Mutating an antibody Fv against a bacterial antibiotic biosynthesis monooxygenase

Target, antibiotic biosynthesis monooxygenase: MTAYNVVRMRVKEGREQDFIDRNWQVDPELMKGLKRISIVSTGDRNYCLIGEWEDAEAIAGAGPIMISALDTFRDTLEDLGLGTGVTEAMSGEAVIVGYGKGESP

Starting Fv, with the heavy chain (HC) and light chain (LC) each numbered sequentially: VH: EVQLQQSGPELEKPGASVKISCKASGYTFTDYIMNWVKQSNGKSLEWIGNIFLPSDRISYNQKFKGRATLTVDKSSSTAYMQLKSLTSEDSAVYYCARGRRPAMAFVYWGQGTTLTVSS VL: DIQMTQSPASLSASVGETVTITCRASKNIIYLLAWYQQKQGKSPQLLVYNAAYLAEGVPSRFSGSGSGTQFSLKINSLQPEDFGSYYCQHGEITSVTFGGGTKLEIK

Structure prediction before any mutation:
């Protein structure tokens, strides 16, 4: 079952271009089962990374690699003040798929 | 097939400037990072700098900052490295090298351009 | 600035031997380490990226290992075509540093 992870981040003032550039460096070949990744700007230096994966097990298996990838741009991020450090992450299986044009249910 | 074709050998006098070209083909030029590397005495490798083309970011090794200038012509898929105020220590082979997307390993290298600086 | 200390500077070995070249980073570079081979008169060629992943077309007798500050390139069952120079390299978008190189001579 297709699964997704979402990672919220806030980038330090003056570091947004560096954050974007360093995320271009992250190697998706290291993340088995990854189908697509998008990084979305939501304003006020806030960003969401959205990953689409073959299944939830692929997300779990990619944990160590994702932490290593985060380390390549961690210094561009603010602490979110939530006791979780620089990221707020969630994941789950898709319950609705195929609302997009040209997608097959 | 990816190719990086560099301009031919250069012979210059101290104090002059040189501009070396690197024409890329076989890939989307603006999706990758282009690096320049100096090799002295057939051994020492030194990074000069790069252009990260997705954002047009230019970074230099501090040793070369102020003397080296990296530019591109996107319409011809060509990168350039200009080095000014030449000395005999600039005599070396110069390479362009394309980084691996998205990792920074240099997968493709130009054939090298030999620069000789002599009085 | 990150400094890359590569050893040994030169190495002599026989065909069929196993050799190991090491590289130490002055600070934690995670997995951002590559290895290159350069034969005399030729451009460098990528062997290993991300510390342990073989580049396309590289024989499986080559392997990379390590993370953080300590890295190794291993060549099993050395072949005559393996002589030349080897370089480690740390790289990120704004900074690249090469090791001093290792000249491998085949006896």
């Amino acid at each position: 079952m297709t699964a997704y992870n979402v990672v919220r981040m806030r980038v330090k003032e003056g570091r947004e271009q560096d954050f974007i550039d360093r995320n271009w460096q992250v190697d998706p070949e290291l993340m088995k089962g990854l189908k697509r990744i998008s990084i979305v700007s939501t304003g006020d230096r806030n960003y969401c990374l959205i990953g689409e994966w073959e299944d939830a097990e692929a997300i779990a298996g990619a944990g160590p690699i994702m932490i290593s990838a985060l380390d390549t741009f961690r210094d561009t991020l603010e602490d979110l003040g939530l006791g979780t450090g620089v990221t707020e992450a969630m994941s789950g299986e898709a319950v609705i798929v195929g609302y997009g044009k040209g997608e097959s249910p | 097939e990816v190719q990086l074709q560099q301009s031919g050998p250069e012979l210059e006098k101290p104090g002059a400037s040189v501009k070396i070209s690197c024409k890329a083909s076989g890939y989307t030029f603006t999706d990758y990072i282009m690096n320049w590397v100096k090799q002295s005495n057939g051994k020492s490798l030194e990074w000069i700098g790069n252009i990260f083309l997705p954002s047009d970011r230019i970074s230099y090794n501090q040793k070369f900052k102020g003397r080296a200038t990296l530019t591109v012509d996107k319409s011809s898929s060509t990168a350039y490295m200009q080095l000014k105020s030449l000395t005999s220590e600039d005599s070396a082979v110069y390479y362009c090298a394309r980084g691996r997307r998205p990792a920074m390993a240099f997968v493709y290298w130009g054939q090298g351009t030999t620069l000789t600086v002599s009085s | 600035d990150i400094q890359m200390t590569q050893s040994p500077a030169s190495l002599s070995a026989s065909v069929g031997e196993t050799v190991t070249i090491t590289c130490r980073a002055s600070k934690n570079i995670i997995y951002l380490l590559a290895w290159y081979q350069q034969k005399q008169g030729k451009s460098p060629q990528l062997l290993v990226y991300n510390a342990a992943y073989l580049a396309e077309g590289v024989p499986s007798r080559f392997s990379g290992s390590g993370s953080g500050t300590q890295f190794s390139l291993k060549i099993n069952s050395l072949q005559p075509e393996d002589f030349g120079s080897y370089y480690c390299q740390h790289g990120e978008i704004t900074s690249v540093t090469f090791g001093g190189g290792t000249k491998l001579e085949i006896k």

All structures and binding effects described here are predicted by computation, and none has been measured.

1. HC Ala103Gly with LC Tyr31Phe ranks about level with the starting design, which remains the template, the best design so far. HC Ala103 only grazes target Gln25 and Asp27, whereas the glycine makes a backbone-to-backbone hydrogen bond with target Trp24. Without its hydroxyl, the LC ring keeps target Leu30 and trades Ser68 for Ile65. HC Pro102 loses contact with target Gln25 and Val26, so gains and losses may cancel.

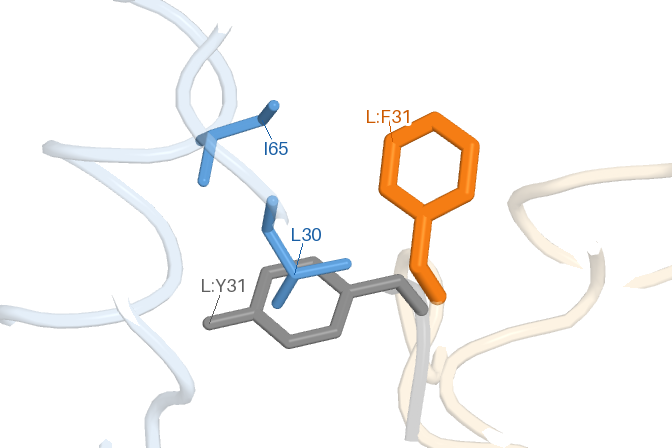
LC Tyr31Phe near target Leu30 and Ile65, with the old binder laid onto the new pose, the old side chain gray, the new one orange and target residues blue. Only one of the repeated predictions is pictured each time, with dashes for its possible hydrogen bonds; some don't hold up in repeat predictions, and the text doesn't count them.

2. Combining HC Phe52Trp and LC Ile93Pro makes the Fv much less likely to bind, by the model, and no reliable pose emerges. In the template, HC Phe52 rests against target Asp21 and Trp24. LC Ile93 touches target Asp21, Arg22 and Gln25, and its backbone hydrogen-bonds to Gln25. Proline removes the backbone NH and restricts the loop, while tryptophan may be too bulky, so either could be responsible.

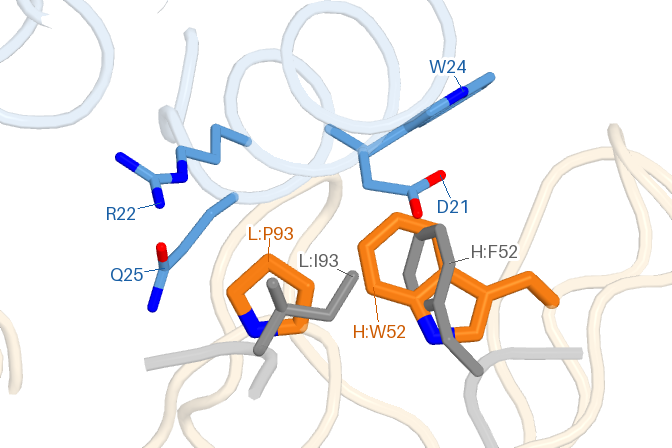
LC Ile93Pro and HC Phe52Trp with target Asp21, Arg22, Trp24 and Gln25.

3. The mutant with HC Ser55Lys and LC Ile30His ranks higher and becomes the template. In CDR-L1, the histidine lies against target Thr72, where isoleucine met Ser68, and neighboring LC Tyr31 gains target Ala69. A polar ring plausibly suits this partly polar helix face. In CDR-H2, the lysine gives up the serine's contact with target Gln17 and its hydrogen bond to Asp21, finding no lasting partner. That bond appears dispensable, but the credit cannot be divided between the mutations.

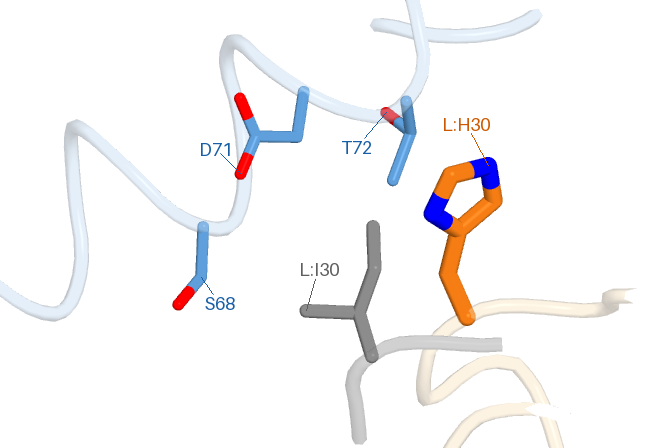
LC Ile30His with target Ser68, Asp71 and Thr72.

4. LC Leu32Phe alone is computed to be favorable and is carried forward. Leucine in this CDR-L1 position touches only target Gln25, while phenylalanine also reaches Arg22 and Thr72. The broad, flat ring probably fills the space between these helical residues more completely. That seems to outweigh the lost contacts of HC Arg101 with target Trp24 and HC Met104 with target Gln25.

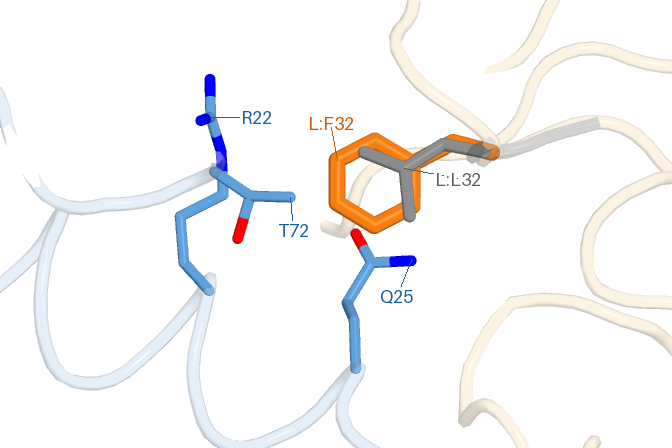
LC Leu32Phe with target Arg22, Gln25 and Thr72.

5. Pairing HC Phe52Met with LC Gly91Phe leaves the ranking essentially unchanged, and the template stays. Methionine leans on target Trp24 as phenylalanine does, suggesting that a flexible hydrophobic chain can stand in for the ring. LC position 91 hydrogen-bonds to target Gln25 through its backbone either way, and the added ring finds no partner. HC Arg101 and Met104 regain their contacts, while HC Pro54 and Pro102 lose theirs with target Trp24 and Gln25, respectively.

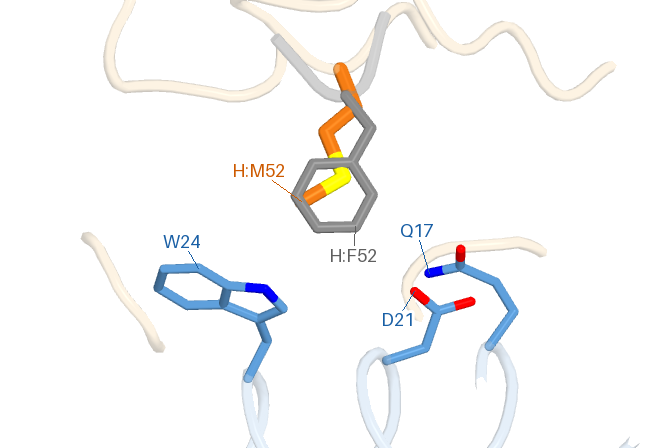
HC Phe52Met with target Gln17, Asp21 and Trp24.

6. With HC Pro54Gly, the Fv is less likely to bind, by the model, so the mutation is dropped. Proline in CDR-H2 sits against target Trp24, and glycine makes no consistent contact, although HC Arg101 moves onto that tryptophan. Mutant 5 loses the same proline contact at no net cost, so the extra loop flexibility that glycine brings may matter as much as the missing hydrophobic surface.

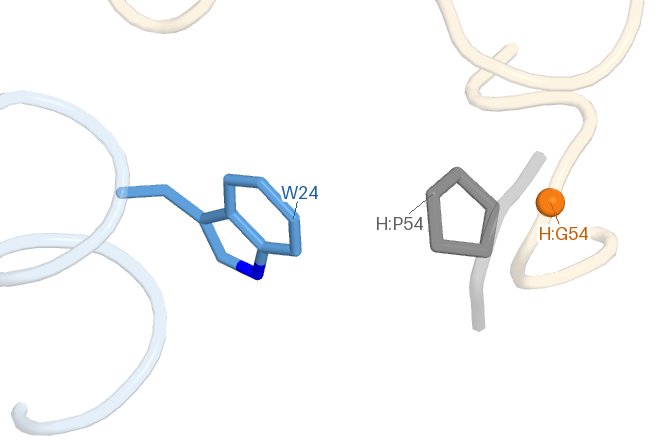
HC Pro54Gly with target Trp24.

7. HC Arg57Leu plus LC Phe32Asn ranks far lower, and the complex cannot be placed with confidence. In the template, HC Arg57 forms a salt bridge with target Asp21 and hydrogen-bonds to Gln17, and leucine's side chain can do neither. The small, polar asparagine is also unlikely to span target Arg22, Gln25 and Thr72 as the ring does. The two effects cannot be separated.

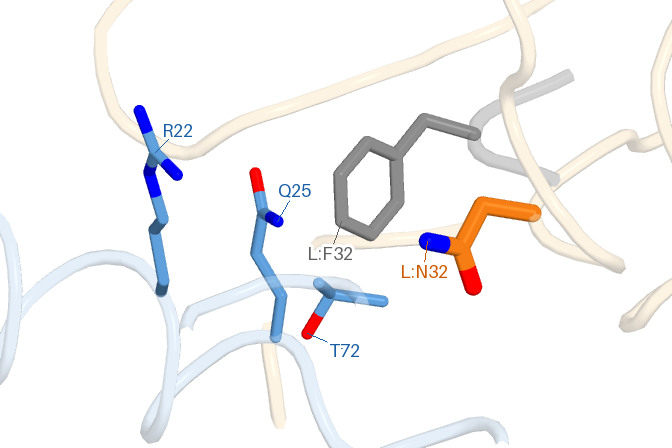
LC Phe32Asn with target Arg22, Gln25 and Thr72.

8. HC Asp31Trp is computed to be roughly neutral and is not kept. The CDR-H1 aspartate only brushes target Trp24, and the tryptophan makes no persistent contact. This position seems too peripheral for a large aromatic side chain to add anything.

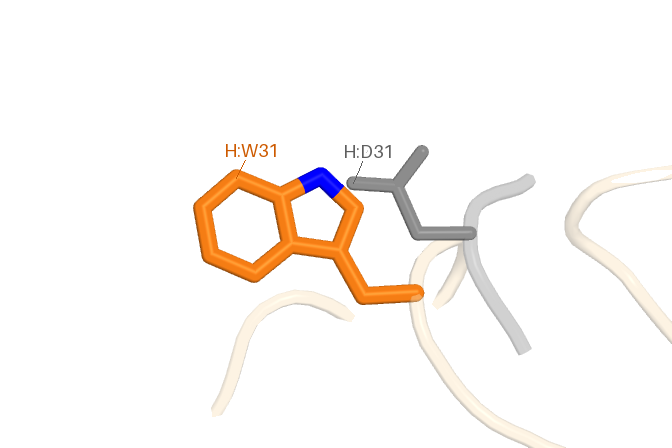
HC Asp31Trp, with no target residue close enough to be drawn.

9. Together, HC Arg100Tyr and LC Phe32Tyr are computed to be strongly unfavorable, leaving no trustworthy pose. Tyrosine in CDR-H3 cannot keep the arginine's salt bridge to target Glu29. The LC mutation preserves the ring but adds a hydroxyl, which may not fit among target Arg22, Gln25 and Thr72. Losing a positive charge beside an acidic patch is a plausible cause, though it is not tested alone.

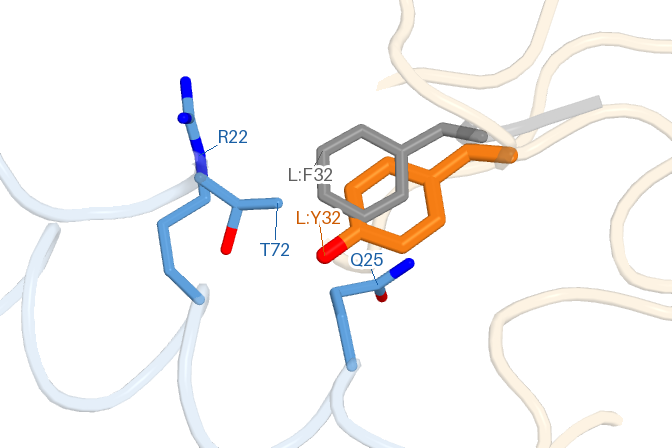
LC Phe32Tyr with target Arg22, Gln25 and Thr72.

10. A mutant carrying HC Arg57Gln, LC Tyr49Ile and LC Ile93Gln falls far below the template, with no dependable pose. Glutamine can hydrogen-bond but lacks the charge that HC Arg57 offers target Asp21. The framework residue LC Tyr49 touches target Leu30 and hydrogen-bonds to Asp27, a bond isoleucine's side chain cannot make. LC Gln93 puts a polar group where isoleucine meets target Asp21 and Trp24. Any of these could contribute.

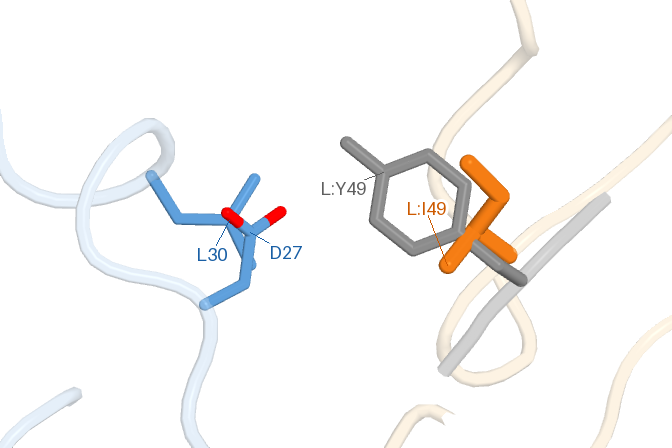
LC Tyr49Ile with target Asp27 and Leu30, the mutant laid onto the template's pose.

11. HC Ile33Met, Pro54Ile and Pro102Tyr make the Fv more likely to bind, by the model, and all three enter the template. HC Met33 just reaches target Trp24, which the isoleucine does not reliably do, and HC Ile54 maintains the proline's contact with that residue. In CDR-H3, Tyr102 lies against target Asp27 and Pro28, where proline touched Gln25. Aromatic rings often stack well on proline, which may help here, but this mutant does not show each mutation's share.

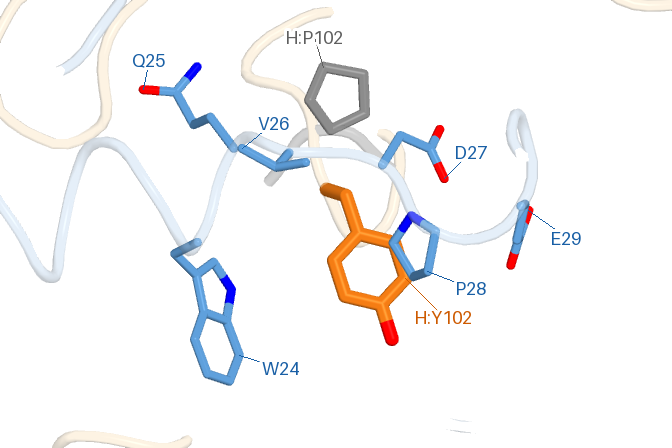
HC Pro102Tyr with the target stretch from Trp24 to Glu29.

12. LC Glu92Asp ranks much lower and is discarded. The CDR-L3 glutamate forms a salt bridge with target Arg22, whereas aspartate, one methylene shorter, touches Gln25 instead. LC Phe32 also loses target Arg22, LC Ile93 loses target Gln25, and HC Tyr102 slips from target Asp27 toward Trp24. Since the charge is unchanged, reach appears decisive, and the bridge may also hold the arginine against the phenylalanine ring.

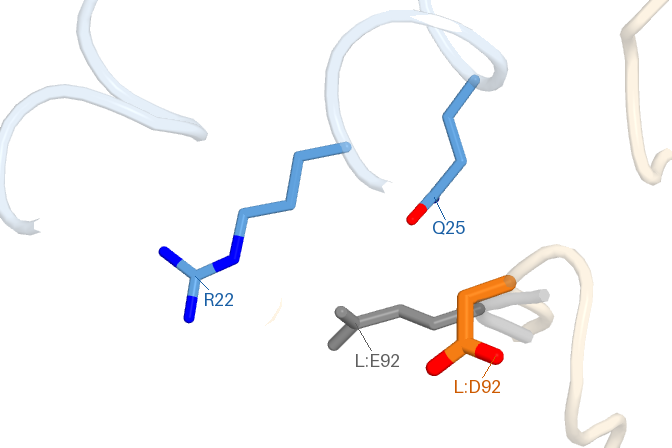
LC Glu92Asp with target Arg22 and Gln25.

13. The combination of HC Lys55Leu, HC Tyr102Pro and LC Phe32Leu is computed to be highly unfavorable. HC position 55 merely exchanges a faint contact with target Ile20 for one with Trp24. HC Pro102 meets target Trp24 in place of Asp27 and Pro28. LC Leu32 only skims target Gln25 and Thr72, and the bridge from LC Glu92 to target Arg22 disappears. Removing both rings probably leaves the interface underfilled.

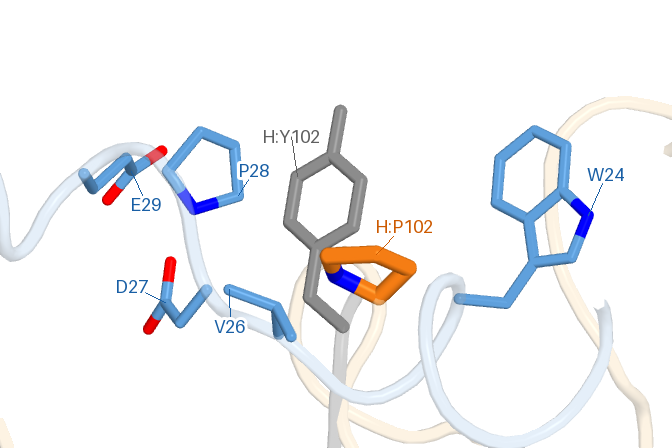
HC Tyr102Pro with target Trp24, Val26, Asp27, Pro28 and Glu29.

14. Changing CDR-L1 with LC His30Val, Tyr31Phe and Phe32Leu leaves the Fv far less likely to bind, by the model. LC Val30 touches target Asp71 as well as Thr72, and LC Phe31 keeps the tyrosine's contacts with target Ser68 and Thr72. LC Leu32 retains Thr72 but lets go of target Arg22 and Gln25. Across the interface, HC Ile54 loses target Trp24, and HC Tyr102 moves from target Asp27 and Pro28 onto Trp24.

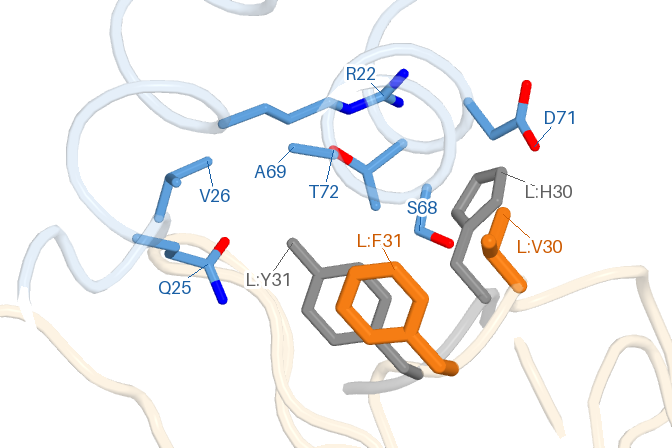
LC Tyr31Phe and His30Val with target Arg22, Gln25, Ser68, Asp71 and Thr72 among the residues drawn.

15. On its own, LC Phe32Leu ranks lower, so phenylalanine stays. Leucine again holds only target Thr72, and the HC contacts rearrange just as in mutant 14, suggesting that this ring helps seat both chains. The drop is smaller than in mutants 13 and 14, so their other mutations probably add to the cost. For mutant 14, the contacts do not explain that extra loss.

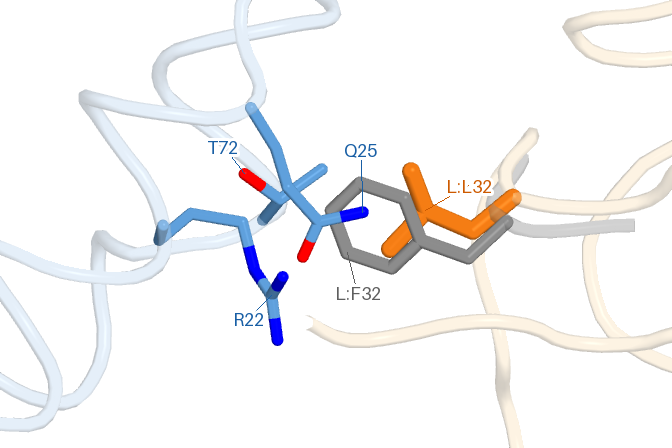
LC Phe32Leu with target Arg22, Gln25 and Thr72.

16. HC Met104Tyr with LC His30Phe and Phe32Ser is computed to be very unfavorable, and the pose shifts. HC Tyr104 hydrogen-bonds to the backbone of target Trp24, Gln25 and Val26, where methionine only grazed Gln25. LC Phe30 spreads beyond target Thr72 to Val26, Leu30, Ile65, Ser68 and Ala69. However, LC Ser32 hardly reaches target Gln25, LC Tyr31 leaves target Ser68 and Thr72, and LC Glu92 loses its bridge to target Arg22. Extensive new contacts apparently fail to compensate for the displaced ones.

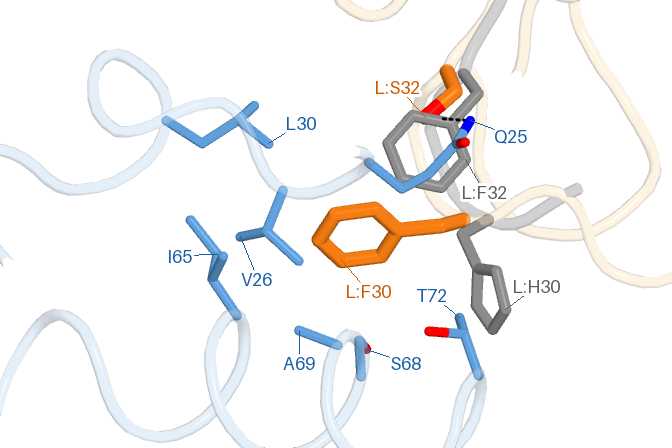
LC His30Phe and Phe32Ser with target Gln25, Val26, Leu30, Ile65, Ser68, Ala69 and Thr72, the old binder laid onto the new pose.

17. The pair HC Tyr102Thr and LC Gly91Glu ranks far beneath the template. Threonine touches target Trp24 and hydrogen-bonds to its backbone but abandons Asp27 and Pro28, while LC Ile93 loses target Trp24. LC Glu91 keeps the backbone bond to target Gln25, yet its charge finds no partner. The missing ring, the unpaired acid or both may be the cause.

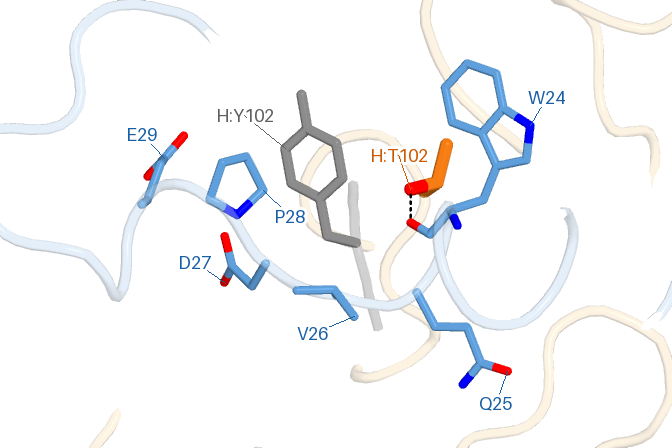
HC Tyr102Thr with the target stretch from Trp24 to Glu29.

18. Reverting with HC Met33Ile makes the Fv less likely to bind, by the model, so methionine is retained. Its light contact with target Trp24 vanishes, which seems too little to explain the result fully. The longer, unbranched chain may fit better among the HC residues around that tryptophan. This suggests that Met33 contributes to the gain in mutant 11.

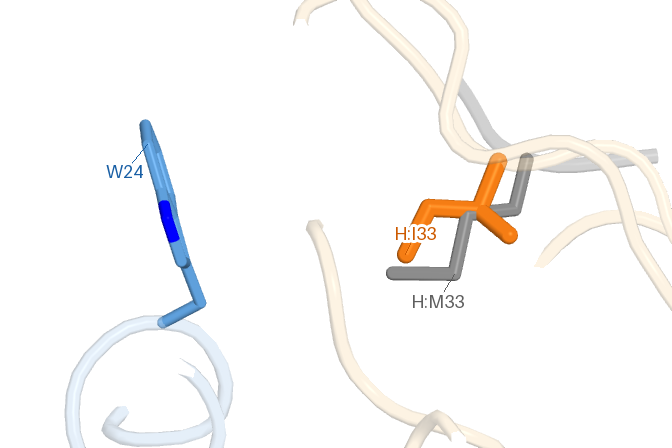
HC Met33Ile with target Trp24.

The best design overall is mutant 11, which ranks far higher than the start and has a confidently predicted interface. It carries HC Ile33Met, Pro54Ile, Ser55Lys and Pro102Tyr, with LC Ile30His and Leu32Phe.

Final sequence: VH: EVQLQQSGPELEKPGASVKISCKASGYTFTDYMMNWVKQSNGKSLEWIGNIFLIKDRISYNQKFKGRATLTVDKSSSTAYMQLKSLTSEDSAVYYCARGRRYAMAFVYWGQGTTLTVSS VL: DIQMTQSPASLSASVGETVTITCRASKNIHYFLAWYQQKQGKSPQLLVYNAAYLAEGVPSRFSGSGSGTQFSLKINSLQPEDFGSYYCQHGEITSVTFGGGTKLEIK

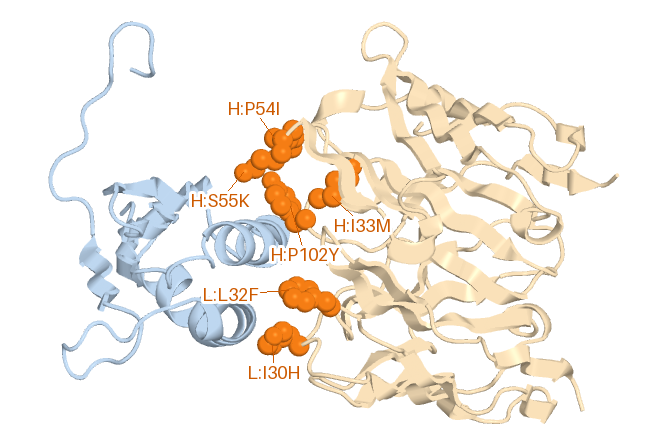
The whole final complex, with the target pale blue, the binder pale orange and side chains that differ from the start as orange spheres.

The predictions favor a binder that combines hydrophobic cover with well-placed charges on this helix-and-loop surface. The clearest preferences, from single mutations, are phenylalanine at LC 32 to span target Arg22, Gln25 and Thr72, and glutamate at LC 92 to reach Arg22. Target Trp24 suits hydrophobic neighbors: phenylalanine or possibly methionine at HC 52, isoleucine or proline at HC 54, methionine at HC 33 and isoleucine at LC 93. The backbones of LC 91 and 93 hydrogen-bond to target Gln25.

Other preferences rest on combined mutations and are less certain. The favored designs set HC Arg57 against target Asp21, HC Arg100 against target Asp27 and Glu29, and HC Tyr102 over target Asp27 and Pro28. LC His30 and Tyr31 cover the target helix at Ser68 and Thr72, and LC Tyr49 and Tyr53 cover target Leu30.

The predictions argue against shortening LC Glu92, shrinking LC Phe32, or placing glycine at HC 54 or isoleucine at HC 33. More tentatively, they disfavor removing either salt-bridging arginine or the HC Tyr102 ring. Bulk at the edge, as at HC 31, brings no computed gain, and new contacts are best added without disturbing those around target Arg22 and Gln25.